Client: A tryptophan stands out on the helical face of my target, Dps, the DNA starvation/stationary phase protection protein from Halobacteriales. How does my minibinder meet it?

Target: MSQSQQSIQQQPSTASRPTGAGQSQPPSTMGGQQFPVRSNLPDEVRATSIDLLNQTLADLSAVTMQLKHAHWNVKGIEFYQLHELFEDLYEDFEPHIDAVAERASALGGRPIGTAGAVAQQTTIPPLSHDRVDGQSMLREVADRLAVLDANLYQHIETANQQGDLDTADLLNEVSRDVTKAQWFVESHLQVPQSQGGQQRGAPQQGAPAQQR

Starting binder: SNIDFDELSKETVEEMLELVEESGDEEMLEMFEEFREELEETGELENQEFSEPHKRFFERFTRKFFLQYR

Computed backbone of the complex, before any changes:
């Protein structure tokens, strides 16, 4: 244990550490490159892509388990179809976790997918554990899908702008499945019928209230 | 083209379908054809009155299509 001389490594260490944690982690240089690889991409581009992929790994892992949680817990009159909807969406998303992690590895990064790390890294809000009715679950899932969608869009732009086209292509594939999930989830939401143009068949009614 | 893909309409659906077909992307084509079939089944293409979920899907789909294929 004696070799925990990290503290002697003067990390920037000089600086006061805002968190007491950074102690034994290796220093991050230029965005997280960790292992040598043979790659056409500049080191700085790979480091940025590794960071994007690890953030996506955390966010996608969080949403994917939330879909399975919803599958286990949904109750109410729409149970059967929502039970299956959430399971189908879980099955669509789950392989993307592996693909995202493996891309990070291919770039020389370290994919980080443990439950504790995901909980600390994700930007996806946690689900409420107290709500099991279908409409509440659908709204919470839709809100989380929207966060994931916005994050993916930004990451794809960054990967494109830096010329990491393979990372951009992978994230586009994930993003398409998120878009389809949003469509299916949002189509189950019960929306009040307050649109002005369709009330009570106004267009077909003409003017029968004729007491004219 | 002067078509504004920010609006879901019968015209923009058909124009997007042509663009997706020309792209050769079979997965996007299958997804968009499924969407168009739903619009036909619900009567929304005929009535030109679209639900909010369908408007949002169309906006997201077209935005991502142009992000990928310019």
């Amino acid at each position: 244990m004696s070799q925990s001389q990290q503290s002697i490594q003067q990390q920037p260490s000089t600086a006061s550490r805002p968190t007491g944690a950074g102690q034994s982690q290796p220093p991050s240089t230029m965005g997280g490159q960790q292992f040598p690889v043979r790659s056409n991409l500049p080191d700085e581009v790979r480091a940025t892509s590794i960071d994007l992929l690890n953030q996506t790994l955390a966010d996608l892992s969080a949403v994917t388990m939330q879909l399975k949680h919803a599958h286990w817990n949904v109750k109410g009159i729409e149970f059967y179809q929502l039970h299956e909807l959430f399971e189908d969406l879980y099955e669509d998303f789950e392989p993307h976790i592996d693909a995202v992690a493996e891309r990070a590895s291919a770039l020389g990064g370290r994919p980080i997918g443990t439950a504790g790390a995901v909980a600390q890294q994700t930007t996806i809000p946690p689900l409420s554990h107290d709500r099991v009715d279908g409409q509440s679950m659908l709204r919470e899932v839709a809100d989380r899908l929207a966060v994931l969608d916005a994050n993916l869009y930004q990451h794809i732009e960054t990967a494109n702008q830096q010329g990491d086209l393979d990372t951009a292509d992978l994230l586009n594939e994930v993003s398409r499945d998120v878009t389809k999930a949003q469509w299916f989830v949002e189509s189950h939401l019960q929306v009040p019928q307050s649109q002005g143009g369709q009330q009570r068949g106004a267009p077909q009614q003409g003017a029968p209230a004729q007491q004219r | 083209s002067n078509i504004d893909f920010d609006e879901l309409s019968k015209e923009t659906v058909e124009e997007m379908l042509e663009l997706v077909e020309e792209s050769g992307d079979e997965e996007m084509l299958e997804m968009f054809e499924e969407f168009r079939e739903e619009l036909e089944e619900t009567g929304e293409l005929e009535n030109q009155e679209f639900s909010e979920p369908h408007k949002r899907f169309f906006e997201r789909f077209t935005r991502k299509f142009f992000l990928q294929y310019r």

Consultant: The binder's F35, E38, H54 and F57 gather around that residue, W183. Target residues D149, R176, K180 and E186 supply salt bridges. Every structure and binding outcome here is computed, not measured.

Client: What happens with F35L, E38D and R60E in the binder? F35 and E38 rest on W183, while R60 touches Q182 and pairs with E186.

Consultant: A large predicted loss, with no reliable pose. Putting an acid beside E186 while trimming two neighbours of W183 may be too much.

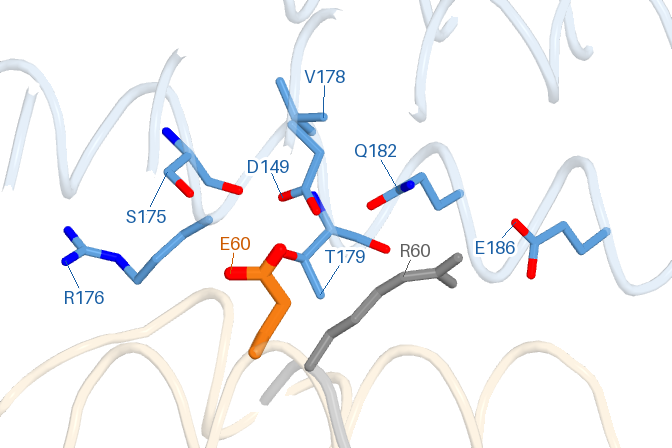
R60E near target Q182 and E186, with the old side chain gray, the new orange and target residues blue. In every panel, a dashed line is a polar contact in that particular model; the text goes by what most predictions agree on, which may be fewer bonds.

Client: What about E38D, H54Q and K64L? E38 and H54 contact W183; K64 pairs with D149 and hydrogen-bonds to S175 and T179.

Consultant: The modelled interface deteriorates sharply, leaving the binder's placement uncertain. Weaker packing around W183 is plausible, though no change is isolated.

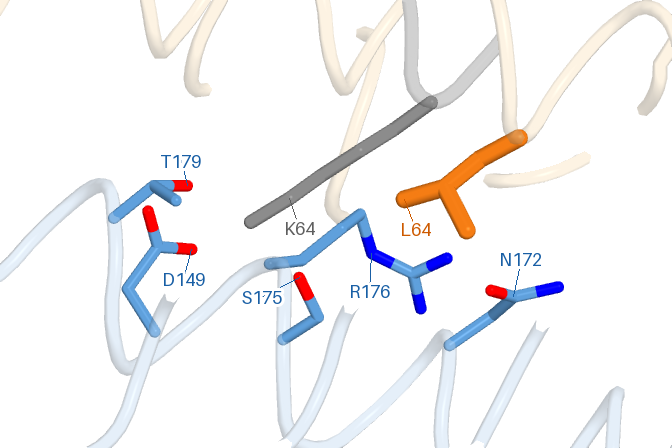
K64L with target D149, S175 and T179.

Client: And R63Q alone? R63 forms a salt bridge with D149 and lies against Y153.

Consultant: That is a predicted loss. Q63 only grazes Y153, and the bridge goes, although binder R60 gains a hydrogen bond to Q182. Arginine's charge and reach probably both matter.

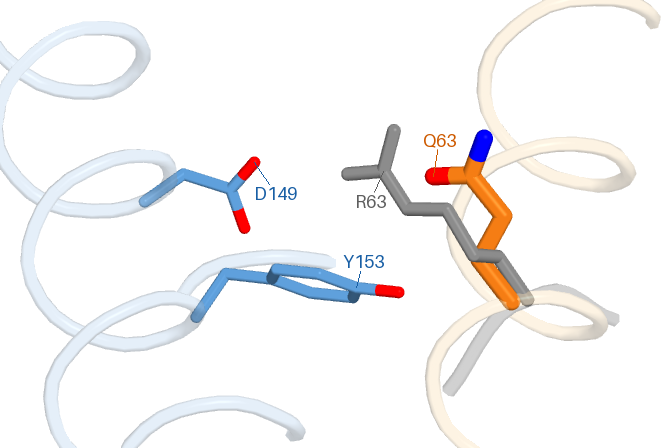
R63Q with target D149 and Y153.

Client: Suppose I combine E27D, E38V and K64L? E27 pairs with R176, E38 meets W183, and K64 has its polar network.

Consultant: The modelled interface improves, making this mutant the incumbent, the design to beat. The pose shifts: D27 scarcely reaches R176, V38 sits on W183, and L64 lies against S175 and R176. Nonpolar packing may outweigh the lost salt bridges. Evidently K64L can be tolerated in different company.

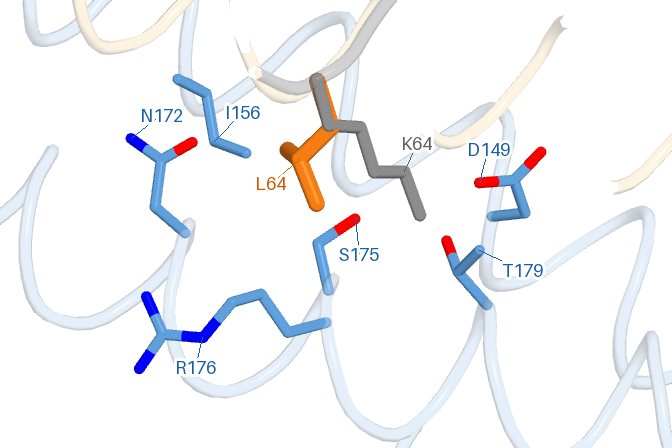
K64L with target D149, S175 and R176.

Client: From there, H54F, R56G and L64Y? H54 now hydrogen-bonds to W183, R56 pairs with E186, and L64 touches S175 and R176.

Consultant: The predicted loss is large, and no dependable pose emerges. Phenylalanine cannot make histidine's hydrogen bond, and glycine gives up the bridge while possibly loosening the helix.

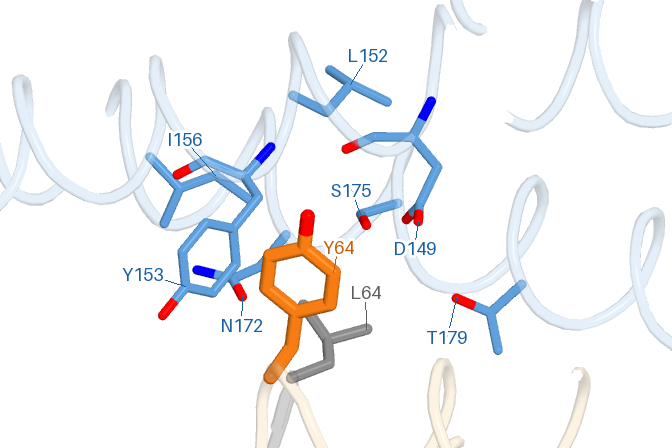
L64Y with target N172, S175 and T179.

Client: What of E52G? E52 has no lasting contact with the target.

Consultant: A predicted gain, so it joins the incumbent. G52 makes no lasting contact either. Elsewhere, R60 reaches T179, L64 forms a backbone hydrogen bond to N172, and D27 approaches the like-charged E173. The contacts don't clearly explain the gain.

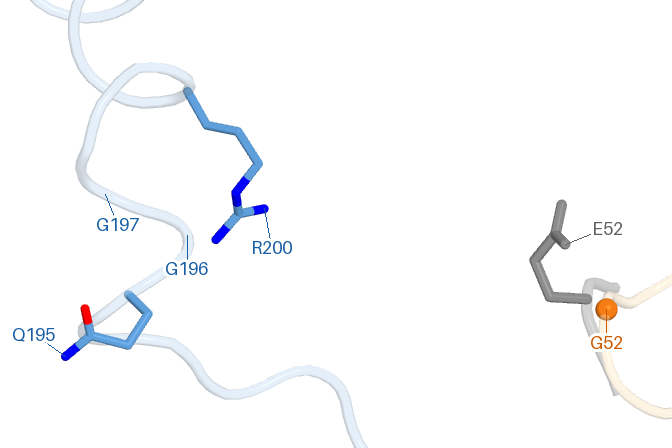
E52G with target Q195, G196, G197 and R200.

Client: And E59Q, also at a position without steady target contact?

Consultant: The modelled interface fares about the same, so the incumbent stays. Q59 remains unengaged, and D27 is no longer close to E173.

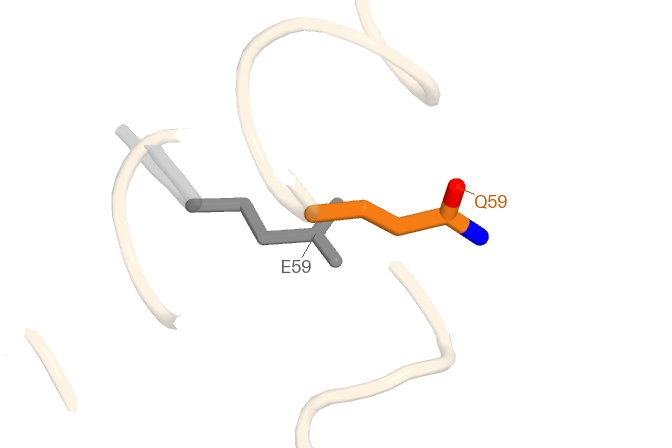
E59Q, with no target residue near enough to draw.

Client: How about D25E, R56W and R63K? D25, in a loop, brushes R176; R56 pairs with E186; R63 meets D149 and Y153.

Consultant: The modelled interface deteriorates badly. In a shifted pose, E25 has no steady partner, W56 lies on D149, T179 and Q182, and K63 keeps only Y153. R60 leaves E186 for D149. The new packing apparently cannot replace both bridges to E186.

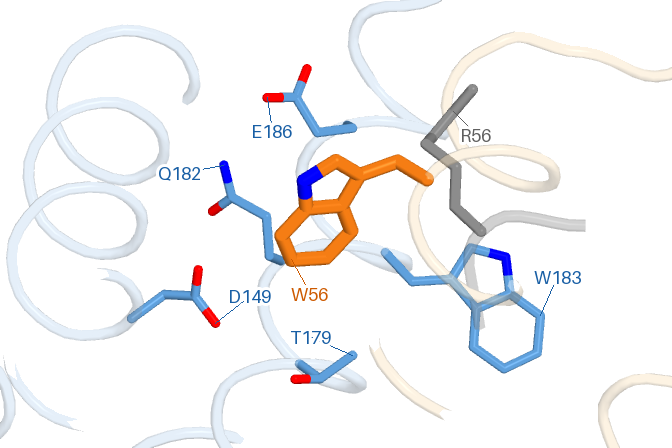
R56W with target D149, T179, Q182 and E186.

Client: P53G with R56M? P53 rests against E186 and S187, beside R56's salt bridge.

Consultant: This brings a large predicted loss. G53 makes a backbone hydrogen bond to Q190, and M56 contacts Q182 and W183. R60 again switches to D149, suggesting that R56 helps hold it at E186.

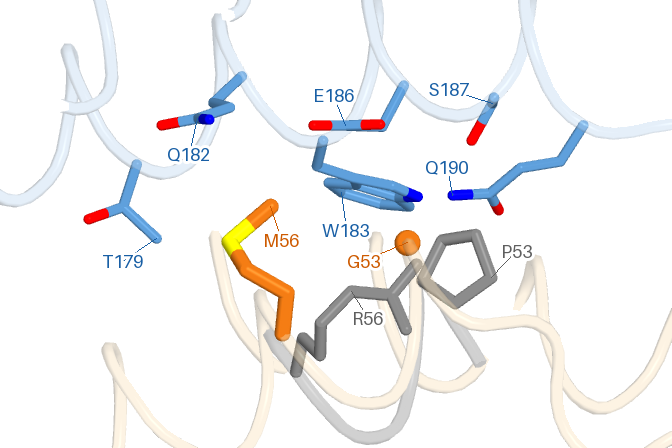
P53G and R56M with target Q182, W183, E186 and Q190.

Client: Consider F35L, R56S and R60A. F35 touches W183, both arginines pair with E186, and R60 also meets T179 and Q182.

Consultant: The prediction is a heavy loss, without a trustworthy pose. Serine and alanine are short and uncharged, so E186 presumably goes unpartnered.

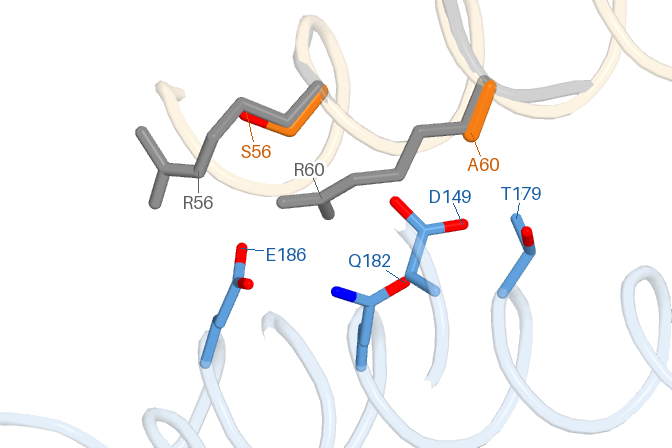
R60A and R56S with target T179, Q182 and E186.

Client: What about R56E, R63E and L64Y? The arginines pair with E186 and D149 respectively; L64 sits against N172, S175 and R176.

Consultant: Here the modelled interface deteriorates severely, and the pose is unresolved. Two charge reversals likely turn attraction into repulsion, obscuring tyrosine's own effect.

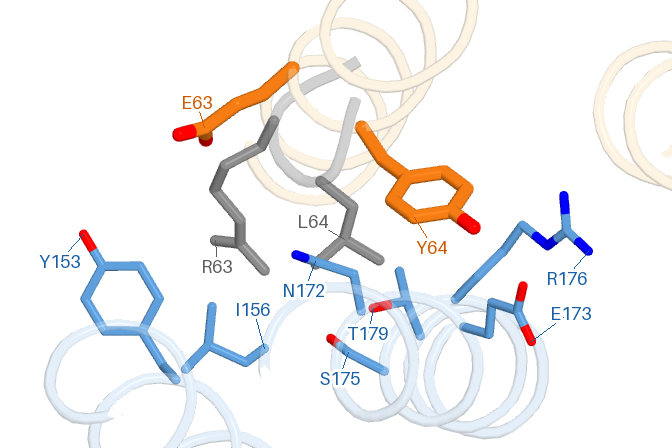
L64Y and R63E with target Y153, N172, S175 and R176.

Client: And E59K with Q68N? E59 is unengaged, while Q68 hydrogen-bonds to D169 and touches N172.

Consultant: The pair gives a large predicted loss. K59 finds no steady partner. The shorter N68 hydrogen-bonds to N172 instead of D169, and L64 loses its backbone bond there. These modest differences hardly explain the size of the drop.

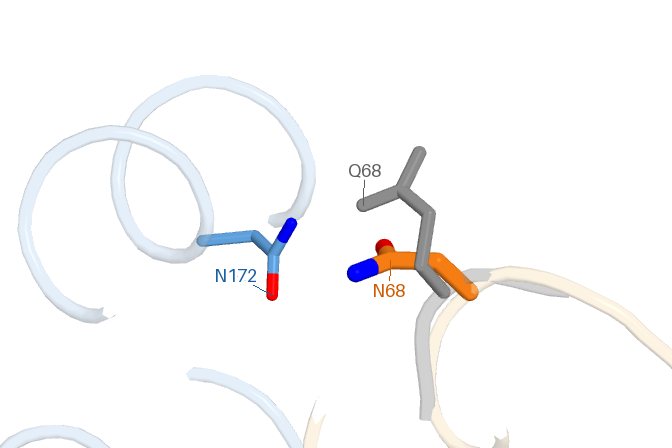
Q68N with target N172.

Client: How do E34M, R60T and L64F fare? E34 pairs with K180, R60 with E186, and L64 packs by N172, S175 and R176.

Consultant: A steep predicted loss follows, with no convincing placement. Removing two salt bridges could account for it, whether or not phenylalanine fits.

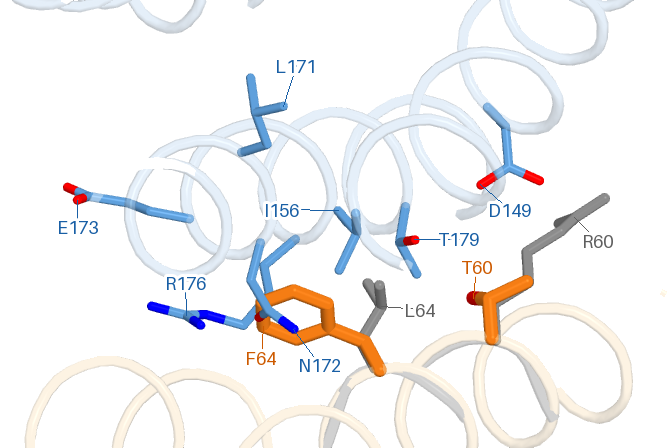
L64F and R60T with target D149, N172, R176 and T179.

Client: M28Y with Q68K? M28 lies on R176; Q68 meets D169 and N172.

Consultant: The modelled interface improves, and both changes enter the incumbent. Y28 packs against R176 and N172, hydrogen-bonding to the latter. K68 keeps N172 but loses the D169 bond. D27 now pairs with R176 and leaves E173, while E34 reaches W183. Tyrosine's ring and hydroxyl seem suited to this polar patch, though the credit cannot be divided.

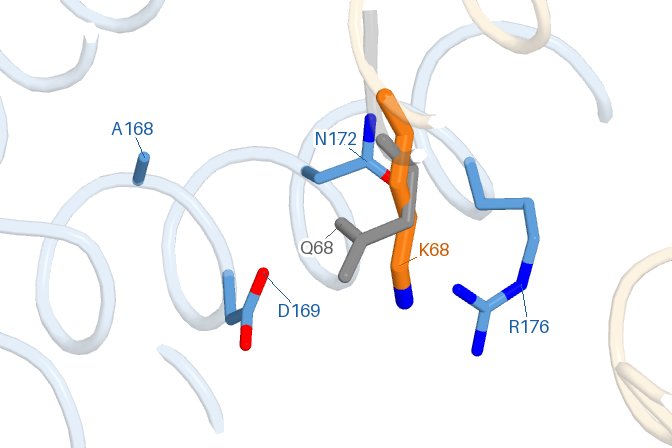
Q68K with target D169, N172 and R176.

Client: What about R56V, R63H and L64A? Those positions hold the bridges to E186 and D149 and the packing around S175.

Consultant: The predicted loss is large, and no pose is credible. All three side chains shrink and two lose their dependable positive charge, probably leaving too little grip.

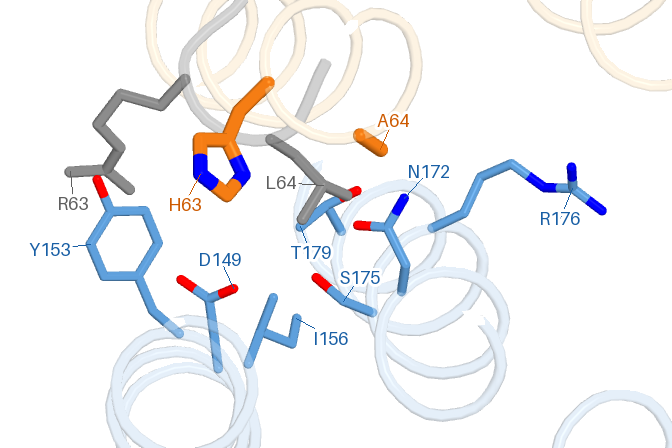
L64A and R63H with target D149, Y153, S175 and R176.

Client: And R60K with L64Q? R60 contacts Q182 and E186; L64 touches N172, S175 and R176.

Consultant: The modelled interface deteriorates greatly. K60 touches D149 and Q182 but loses the E186 bridge. Q64 hydrogen-bonds to N172, S175 and T179, and K68 pairs with D169. These polar additions apparently cannot offset losing arginine's bridge and leucine's packing.

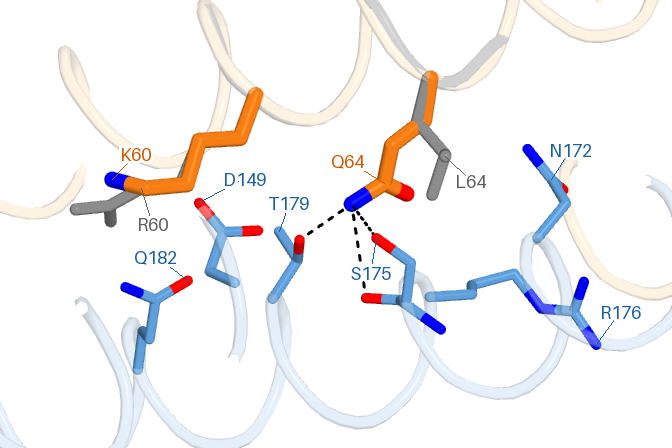
L64Q and R60K with target D149, S175, T179 and Q182.

Client: Which design comes out best?

Consultant: The one carrying E27D, M28Y, E38V, E52G, K64L and Q68K. It shows a large predicted gain over the start, with a confidently modelled interface.

Final binder: SNIDFDELSKETVEEMLELVEESGDEDYLEMFEEFREVLEETGELENQEFSGPHKRFFERFTRLFFLKYR

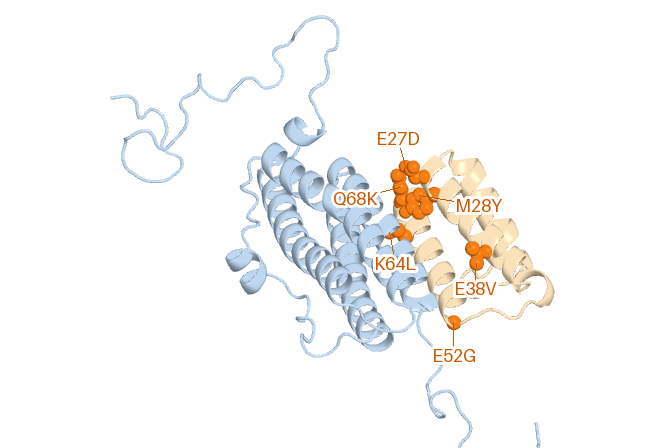
The final complex, with the target pale blue, the binder pale orange and changed side chains as orange spheres.

Client: So what does this target want?

Consultant: The predictions favor surrounding W183 with the binder's F35, V38, H54 and F57. They favor arginines at 56 and 60 facing E186, and at 63 facing D149 and Y153; only R63's contribution is isolated. Binder acids at 27 and 34 complement R176 and K180. Y28 and L64 suit the patch around N172 and R176, L67 covers Y153 and I156, and glycine is preferred over glutamate at 52.

The predictions argue against shortening, neutralizing or reversing those arginines, and even lysine fails to keep the bridges at 60 and 63. Be cautious about trimming F35 or replacing H54, though those changes appear only in combinations.